Changing a nanobody against an EVE domain protein, step by step

The target is a bacterial EVE domain-containing protein: MAFWLVKTEPHVFAIQDFLRMPDRVSGWDGVRNYQARNNLRAMSLGDEVFLYHSNVKERGIVGLATVVREAYPDETALDPGSASFDPRSDRANPRWYQVDLQLVEIFPRVLELGFLKTVPELASMVLLSKAGQRLSVQPVTGEEFRIIRGLG

The starting binder is this nanobody, numbered sequentially along its chain: QVQLVESGGGSVQAGGSLRLSCAASGSIRSIDAMGWYRQAPGKQRELVAAISSSGYPIYADFVKGRFTISRDNAKNTVYLQMNSLKPEDTAVYYCKAIIDVDEELFELEDYWGQGTQVTVSS

A model of the two together, with the target as the first chain:
Amino acid sequence: MAFWLVKTEPHVFAIQDFLRMPDRVSGWDGVRNYQARNNLRAMSLGDEVFLYHSNVKERGIVGLATVVREAYPDETALDPGSASFDPRSDRANPRWYQVDLQLVEIFPRVLELGFLKTVPELASMVLLSKAGQRLSVQPVTGEEFRIIRGLG
Amino acid sequence: QVQLVESGGGSVQAGGSLRLSCAASGSIRSIDAMGWYRQAPGKQRELVAAISSSGYPIYADFVKGRFTISRDNAKNTVYLQMNSLKPEDTAVYYCKAIIDVDEELFELEDYWGQGTQVTVSS
Repeated sequence: MAFWLVKTEPHVFAIQDFLRMPDRVSGWDGVRNYQARNNLRAMSLGDEVFLYHSNVKERGIVGLATVVREAYPDETALDPGSASFDPRSDRANPRWYQVDLQLVEIFPRVLELGFLKTVPELASMVLLSKAGQRLSVQPVTGEEFRIIRGLG
Repeated sequence: QVQLVESGGGSVQAGGSLRLSCAASGSIRSIDAMGWYRQAPGKQRELVAAISSSGYPIYADFVKGRFTISRDNAKNTVYLQMNSLKPEDTAVYYCKAIIDVDEELFELEDYWGQGTQVTVSS
């Protein structure tokens, strides 16, 4: 079992939006960074994924989801009408992938980014690094996962 | 532009109490978290307690219920109430604040105080 974190801007898709979806499952499409895409492709069924709300005042980890469908081609890349359209992508050789995530839990409070920075055992977490600031799909270690679950 | 000023340190006998304060001043948009760390001679700096913007605290294991962290958001101030002090609590205590300094970039910066000495005699 591996552990991950995915970022979303809540005005685009908030963790609460899972509650309006069939079986509380959402496709995680629109990823356009190669490292983030590679991380999606590394996910396995049952992997646990933190959801992180970005680009808001109260930014932080807001809940947990699980992988219910492993990576498959992201069709929004082929649609010229999509905000996620990539004219260099084609159906025979897809550049971009998505997974399906199912909501597990909405945390009772946001685990804020600044608060996570106070925890020494999390100091090496990708999320807290400069590189992790711009990476929308990133790995989490088993130890980091356990620590964060204990905070929530 | 941001300063953290600790106060409340001093000397006390074992079993005694001290209350540390740390006030943040300057160009502060928001404080995401504050905490207390300590460093004894020859040792590395270690977390004592931290508190989130909503008032949710964490404590190091060695605290064992003896210390309480709290904050006053109106004064940008964090407190550490230290009870049942032991000689091994002797250290310089540092305040840390995680401050959002650039709304446009969503960047958090770490600020440290100068430290306040706590000495616990047996």

All structures and effects on binding here are computed estimates, untested by experiment.

The binder's Ile58, in CDR2, rests against the target's Phe115. Would swapping the starting design for the Ile58Leu variant improve predicted binding? Yes, and the substitution is carried forward. Leucine keeps Phe115 and also reaches the target's Leu151, although the binder's Leu108 loses touch with the target's Arg59. Branching farther from the backbone probably lets leucine cover this hydrophobic patch better.

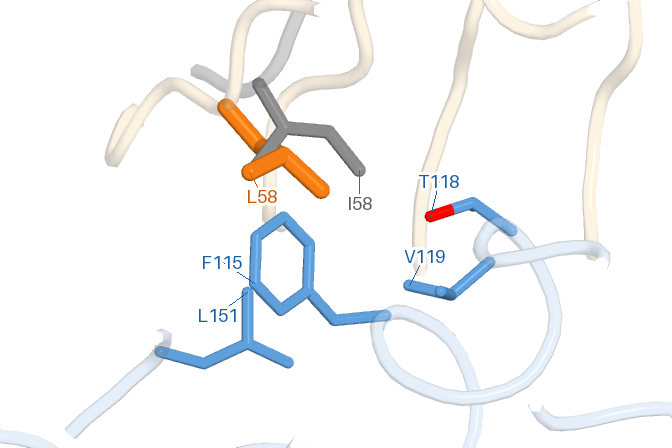
Ile58Leu beside the target's Phe115 and Leu151, with the old side chain gray, the new one orange and target residues blue. Throughout, dashed lines are the polar contacts of just the one model drawn; some don't hold up in repeat predictions, and the text doesn't count them.

Leu58 now spans the target's Phe115 and Leu151. Does Leu58Pro favour binding or disfavour it? The prediction strongly disfavours it, and no reliable complex emerges. Proline has less reach and no backbone NH, so it may both abandon the patch and distort the binder's strand.

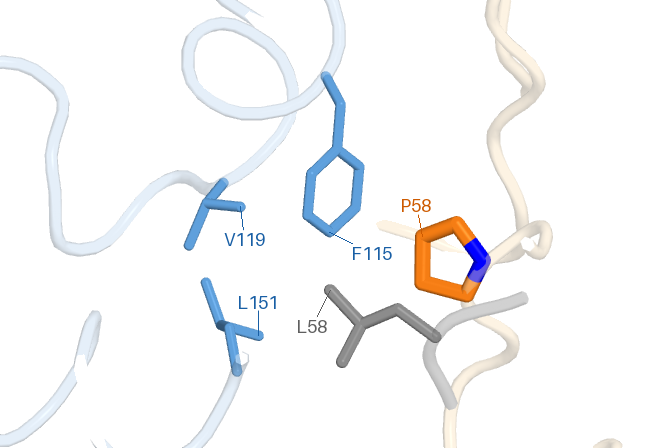
Leu58Pro near the target's Phe115, Val119 and Leu151.

Ser53, also in CDR2, hydrogen-bonds to the target's Glu112. Would Ser53His compromise the binder's hold? Unlikely; the predicted hold stays about the same, and serine remains. Histidine only grazes Glu112, which suggests that serine's hydrogen bond is dispensable.

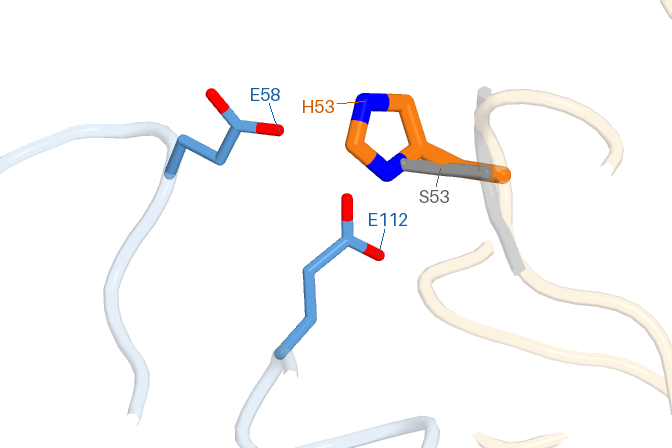
Ser53His near the target's Glu58 and Glu112.

Next door, the binder's Ser52 lies against the target's Phe115. Does Ser52Met weaken the interaction? No, the modelled interaction is essentially unaffected, and the substitution is set aside. Methionine adds contact with the target's Arg109 and Glu112, while the binder's Ala33 meets Gly114 and Phe115. A flexible chain evidently fits, but extra contacts need not bring a gain.

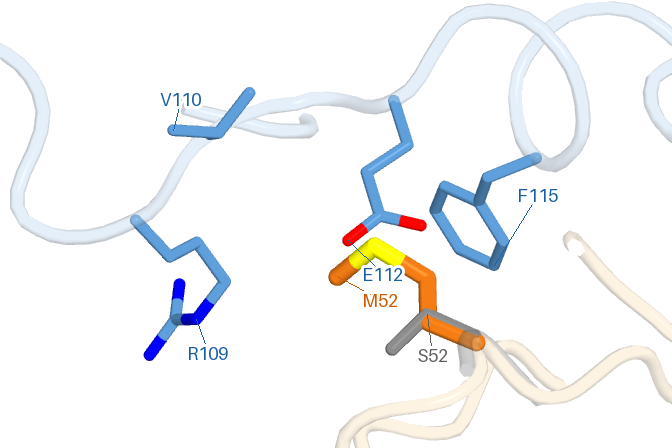
Ser52Met among the target's Arg109, Glu112 and Phe115.

In CDR2, Ile51 brushes the target's Phe115, Ser52 sits against it, and Tyr56 contacts both it and Arg109. Would Ile51Glu + Ser52Asp + Tyr56Leu improve on the best design so far? No, it is a large predicted setback, with no trustworthy binding arrangement. Placing acids near a hydrophobic ring and the target's Glu112 is plausibly costly, but the loss of tyrosine could contribute too.

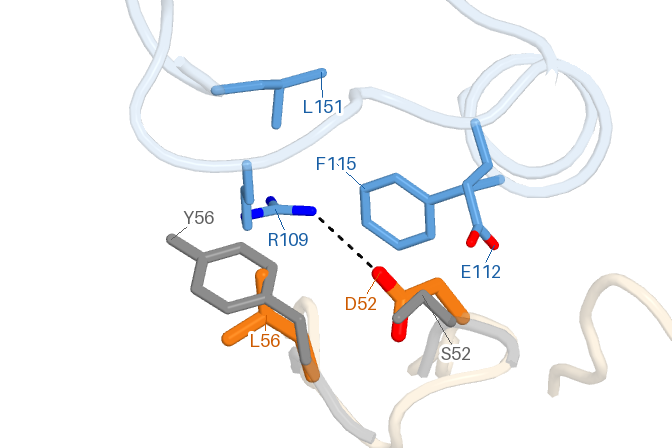
Ser52Asp and Tyr56Leu near the target's Arg109, Glu112 and Phe115.

The binder's Asp32, in CDR1, skims the target's Arg59, Glu112 and Gly114, and Ser52 touches Phe115. In CDR3, Leu105 has no steady partner, while Phe106 lies against the target's Asn55 and Arg59. Does Asp32Asn + Ser52Ala + Leu105Phe + Phe106Tyr favour binding or disfavour it? The model favours it, and all four are carried forward.

Asn32 hydrogen-bonds to the backbone of the target's Gly114, which the binder's Ala33 now touches too. Ala52 keeps Phe115, and Phe105 remains unengaged. Tyr106 adds the target's Val56 and a backbone hydrogen bond to Arg59. Removing a negative charge near Glu112 and offering Phe115 a nonpolar neighbour both make chemical sense, but this step cannot divide the credit.

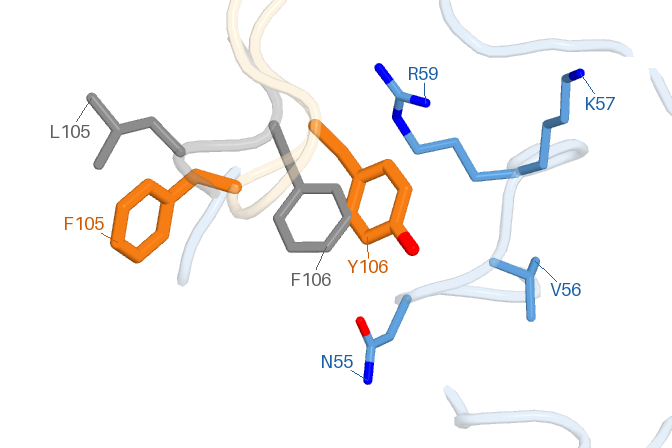
Leu105Phe and Phe106Tyr with the target's Asn55, Val56 and Arg59.

Asn32 now bonds to the target's Gly114, while Ala52, Tyr56 and Leu58 surround its Phe115. Would Asn32His + Ala52Phe + Tyr56Asp + Leu58Met compromise the hold? Yes, severely in the prediction, which finds no dependable pose. A rigid ring at 52 may crowd the target's helix, and aspartate at 56 gives up an aromatic surface, though no single culprit can be identified.

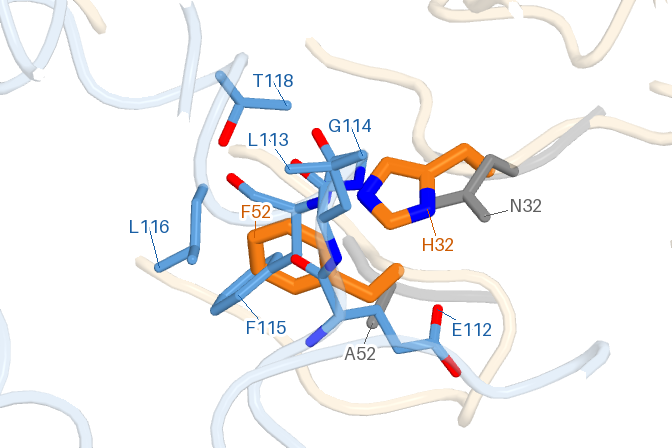
Asn32His and Ala52Phe, laid onto the earlier design's pose, near the target's Glu112, Gly114 and Phe115.

The binder's Ser53 still hydrogen-bonds to the target's Glu112. Does Ser53Tyr weaken the interaction? Yes, it is predicted to, so serine stays. Tyrosine bonds to Glu112 through its backbone, and the binder's Leu58 loses the target's Leu151. Since histidine was tolerated, the larger ring may be nudging CDR2 out of position.

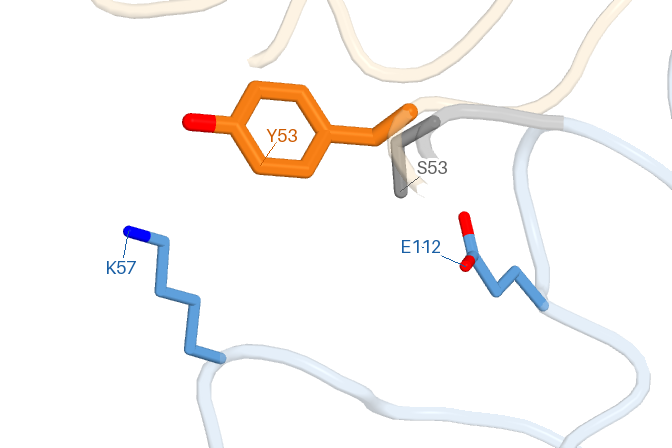
Ser53Tyr near the target's Lys57 and Glu112.

The binder's Asn32 and Ser53 bond to the target's Gly114 and Glu112, respectively, while Ala52 touches Phe115 and Leu58 spans Phe115 and Leu151. Would Asn32Asp + Ala52Ser + Ser53Glu + Leu58Met improve on the best design so far? No, predicted binding falls sharply.

Glu53 gains a salt bridge to the target's Lys57 but sits close to the like-charged Glu112, and Asp32 loses the Gly114 bond. Ser52 keeps Phe115, and Met58 even adds the target's Val119. In CDR3, however, Asp100 loses its salt bridge to the target's Arg59, and Tyr106 leaves Asn55 and Val56 while gaining Leu113. Repulsion near Glu112 may shift the binder enough to outweigh the new contacts.

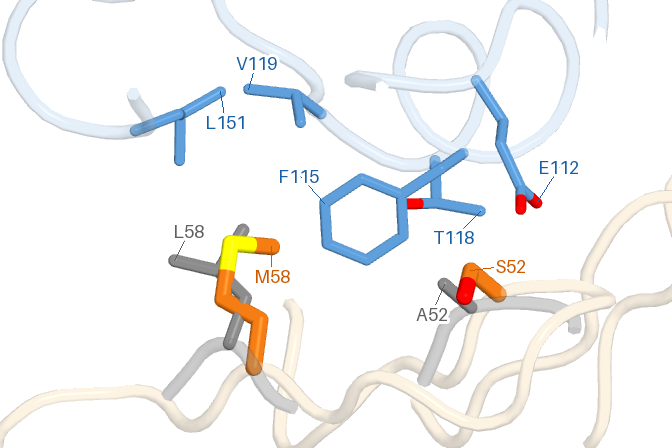
Ala52Ser and Leu58Met near the target's Phe115, Val119 and Leu151.

The binder's Tyr56 lies against the target's Arg109 and Phe115. Does Tyr56Leu alone favour binding or disfavour it? The model disfavours it, and tyrosine is retained. Leucine touches the same partners, but the binder's Lys96 loses a hydrogen bond to the backbone of the target's Lys117. A flat aromatic ring probably suits arginine and phenylalanine better than a branched chain does.

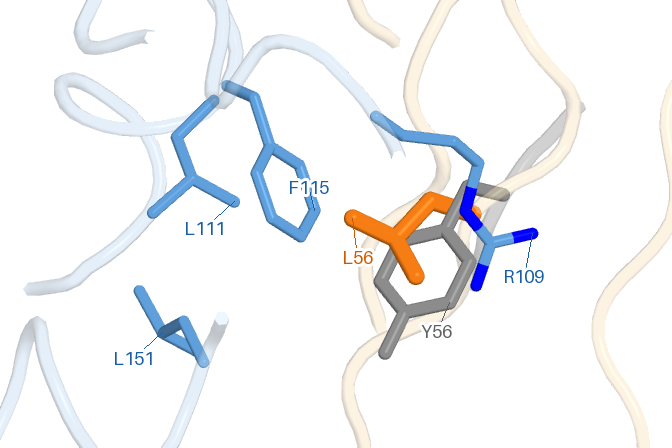
Tyr56Leu beside the target's Arg109 and Phe115.

Glu103, in CDR3, has no lasting contact with the target. Would Glu103Asp compromise the hold? Unlikely; the computed hold is about the same, and the substitution is not kept. Aspartate preserves the charge and likewise finds no partner, so there is little for binding to register.

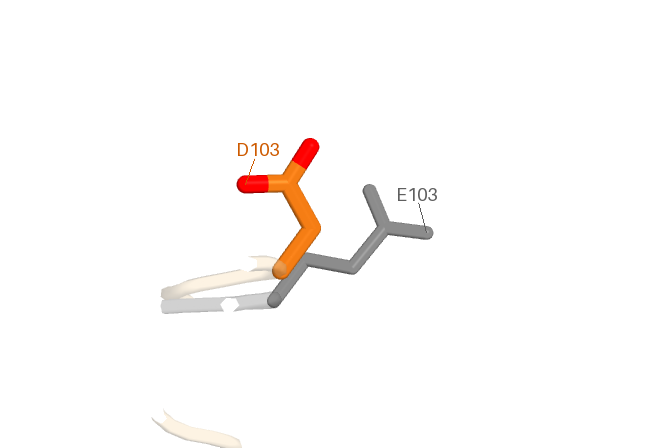
Glu103Asp, with no target residue close enough to draw.

Met34, in CDR1, makes no steady target contact, Ser53 bonds to the target's Glu112, and Asp100 forms a salt bridge with its Arg59. Does Met34Ala + Ser53Leu + Asp100Glu weaken the interaction? No, the predicted interaction tightens, and all three are carried forward.

Ala34 just reaches the target's Thr118, and Leu53 bonds to Glu112 through its backbone. The binder's Ser54 gains backbone and side-chain bonds to Glu112, and its framework Tyr37 meets the target's Pro120. Yet Glu100 only grazes Arg59, and Asn32 gives up its Gly114 bond. A small reseating of the binder may repay these losses, though no one substitution can claim the gain.

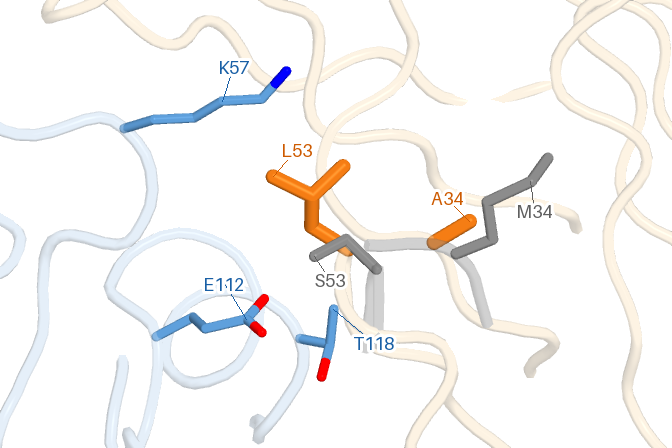
Met34Ala and Ser53Leu with the target's Lys57, Glu112 and Thr118.

The binder's Asn32 now only brushes the target's Gly114 and Phe115, Ala52 touches Phe115, and Glu104 and Phe105 lack steady partners. Would Asn32Asp + Ala52Ser + Glu104Val + Phe105Glu improve on the best design so far? No, it is a predicted setback. Ser52 keeps Phe115 and the new CDR3 residues stay unengaged, but Asp32 puts negative charge near the target's Glu112. The binder's Ser54 loses its bonds to that glutamate, and Tyr56 loses Phe115. Repulsion is again a plausible cause, though it is not isolated.

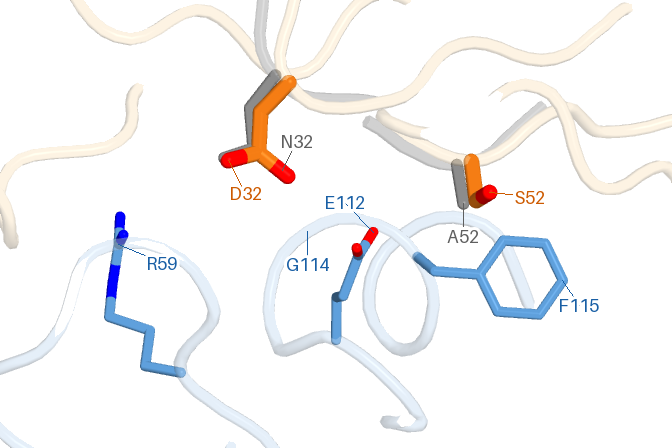
Asn32Asp and Ala52Ser near the target's Glu112, Gly114 and Phe115.

Arg29, in CDR1, has no stable contact with the target. Does Arg29Phe favour binding or disfavour it? Neither, the model suggests, and arginine stays. Phenylalanine merely skims the target's Lys57, probably too peripheral a contact to matter.

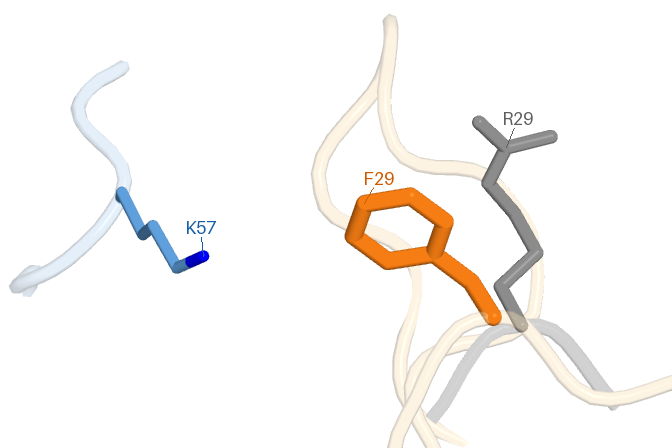
Arg29Phe near the target's Lys57.

The binder's Ala34 lightly touches the target's Thr118, Ala52 rests on Phe115, and Phe105 is unengaged. Would Ala34Val + Ala52Ser + Phe105Ile compromise the hold? Yes, the predicted hold loosens. The contacts are essentially unchanged and do not explain why. Ala52Ser appears in several losing variants, but always in company, so its role remains uncertain.

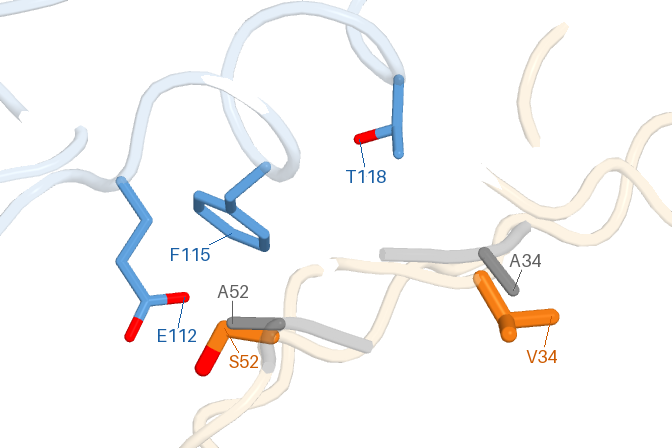
Ala34Val and Ala52Ser near the target's Phe115 and Thr118.

The best design overall carries Asp32Asn + Met34Ala + Ser52Ala + Ser53Leu + Ile58Leu + Asp100Glu + Leu105Phe + Phe106Tyr. It has a confidently modelled interface and far better predicted binding than the start.

Its sequence is: QVQLVESGGGSVQAGGSLRLSCAASGSIRSINAAGWYRQAPGKQRELVAAIALSGYPLYADFVKGRFTISRDNAKNTVYLQMNSLKPEDTAVYYCKAIIEVDEEFYELEDYWGQGTQVTVSS

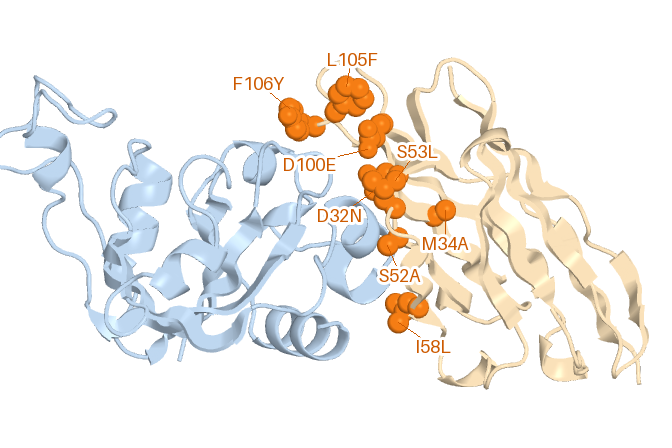
The final complex, with the target pale blue, the binder pale orange and side chains that differ from the start as orange spheres.

The predictions favour a binder that surrounds the target's Phe115. The clearest preferences are leucine at binder position 58, reaching Leu151, and tyrosine at 56, against Arg109. Alanine serves at 52, though its advantage is unproven. The target's Glu112 is met by neutral hydrogen bonds from the backbone of binder residue 53 and from Ser54.

Around this core, the binder's Tyr37, Leu47 and Ala50 cover the target's Thr118 and Pro120. The target's Lys117 takes nonpolar contact from Ile98 and Leu108, a backbone hydrogen bond from Lys96 and a salt bridge from Asp110. The binder's Tyr106 covers the loop bearing Asn55, Val56 and Arg59. Apart from 106, these supporting positions were never varied.

The predictions argue against proline at binder position 58, tyrosine at 53 and leucine at 56. Less certainly, they discourage a bulky ring at 52 and acids at 32, 52 or 53, near the target's Glu112. The substitutions tried at the outlying positions 29 and 103 offer no predicted gain.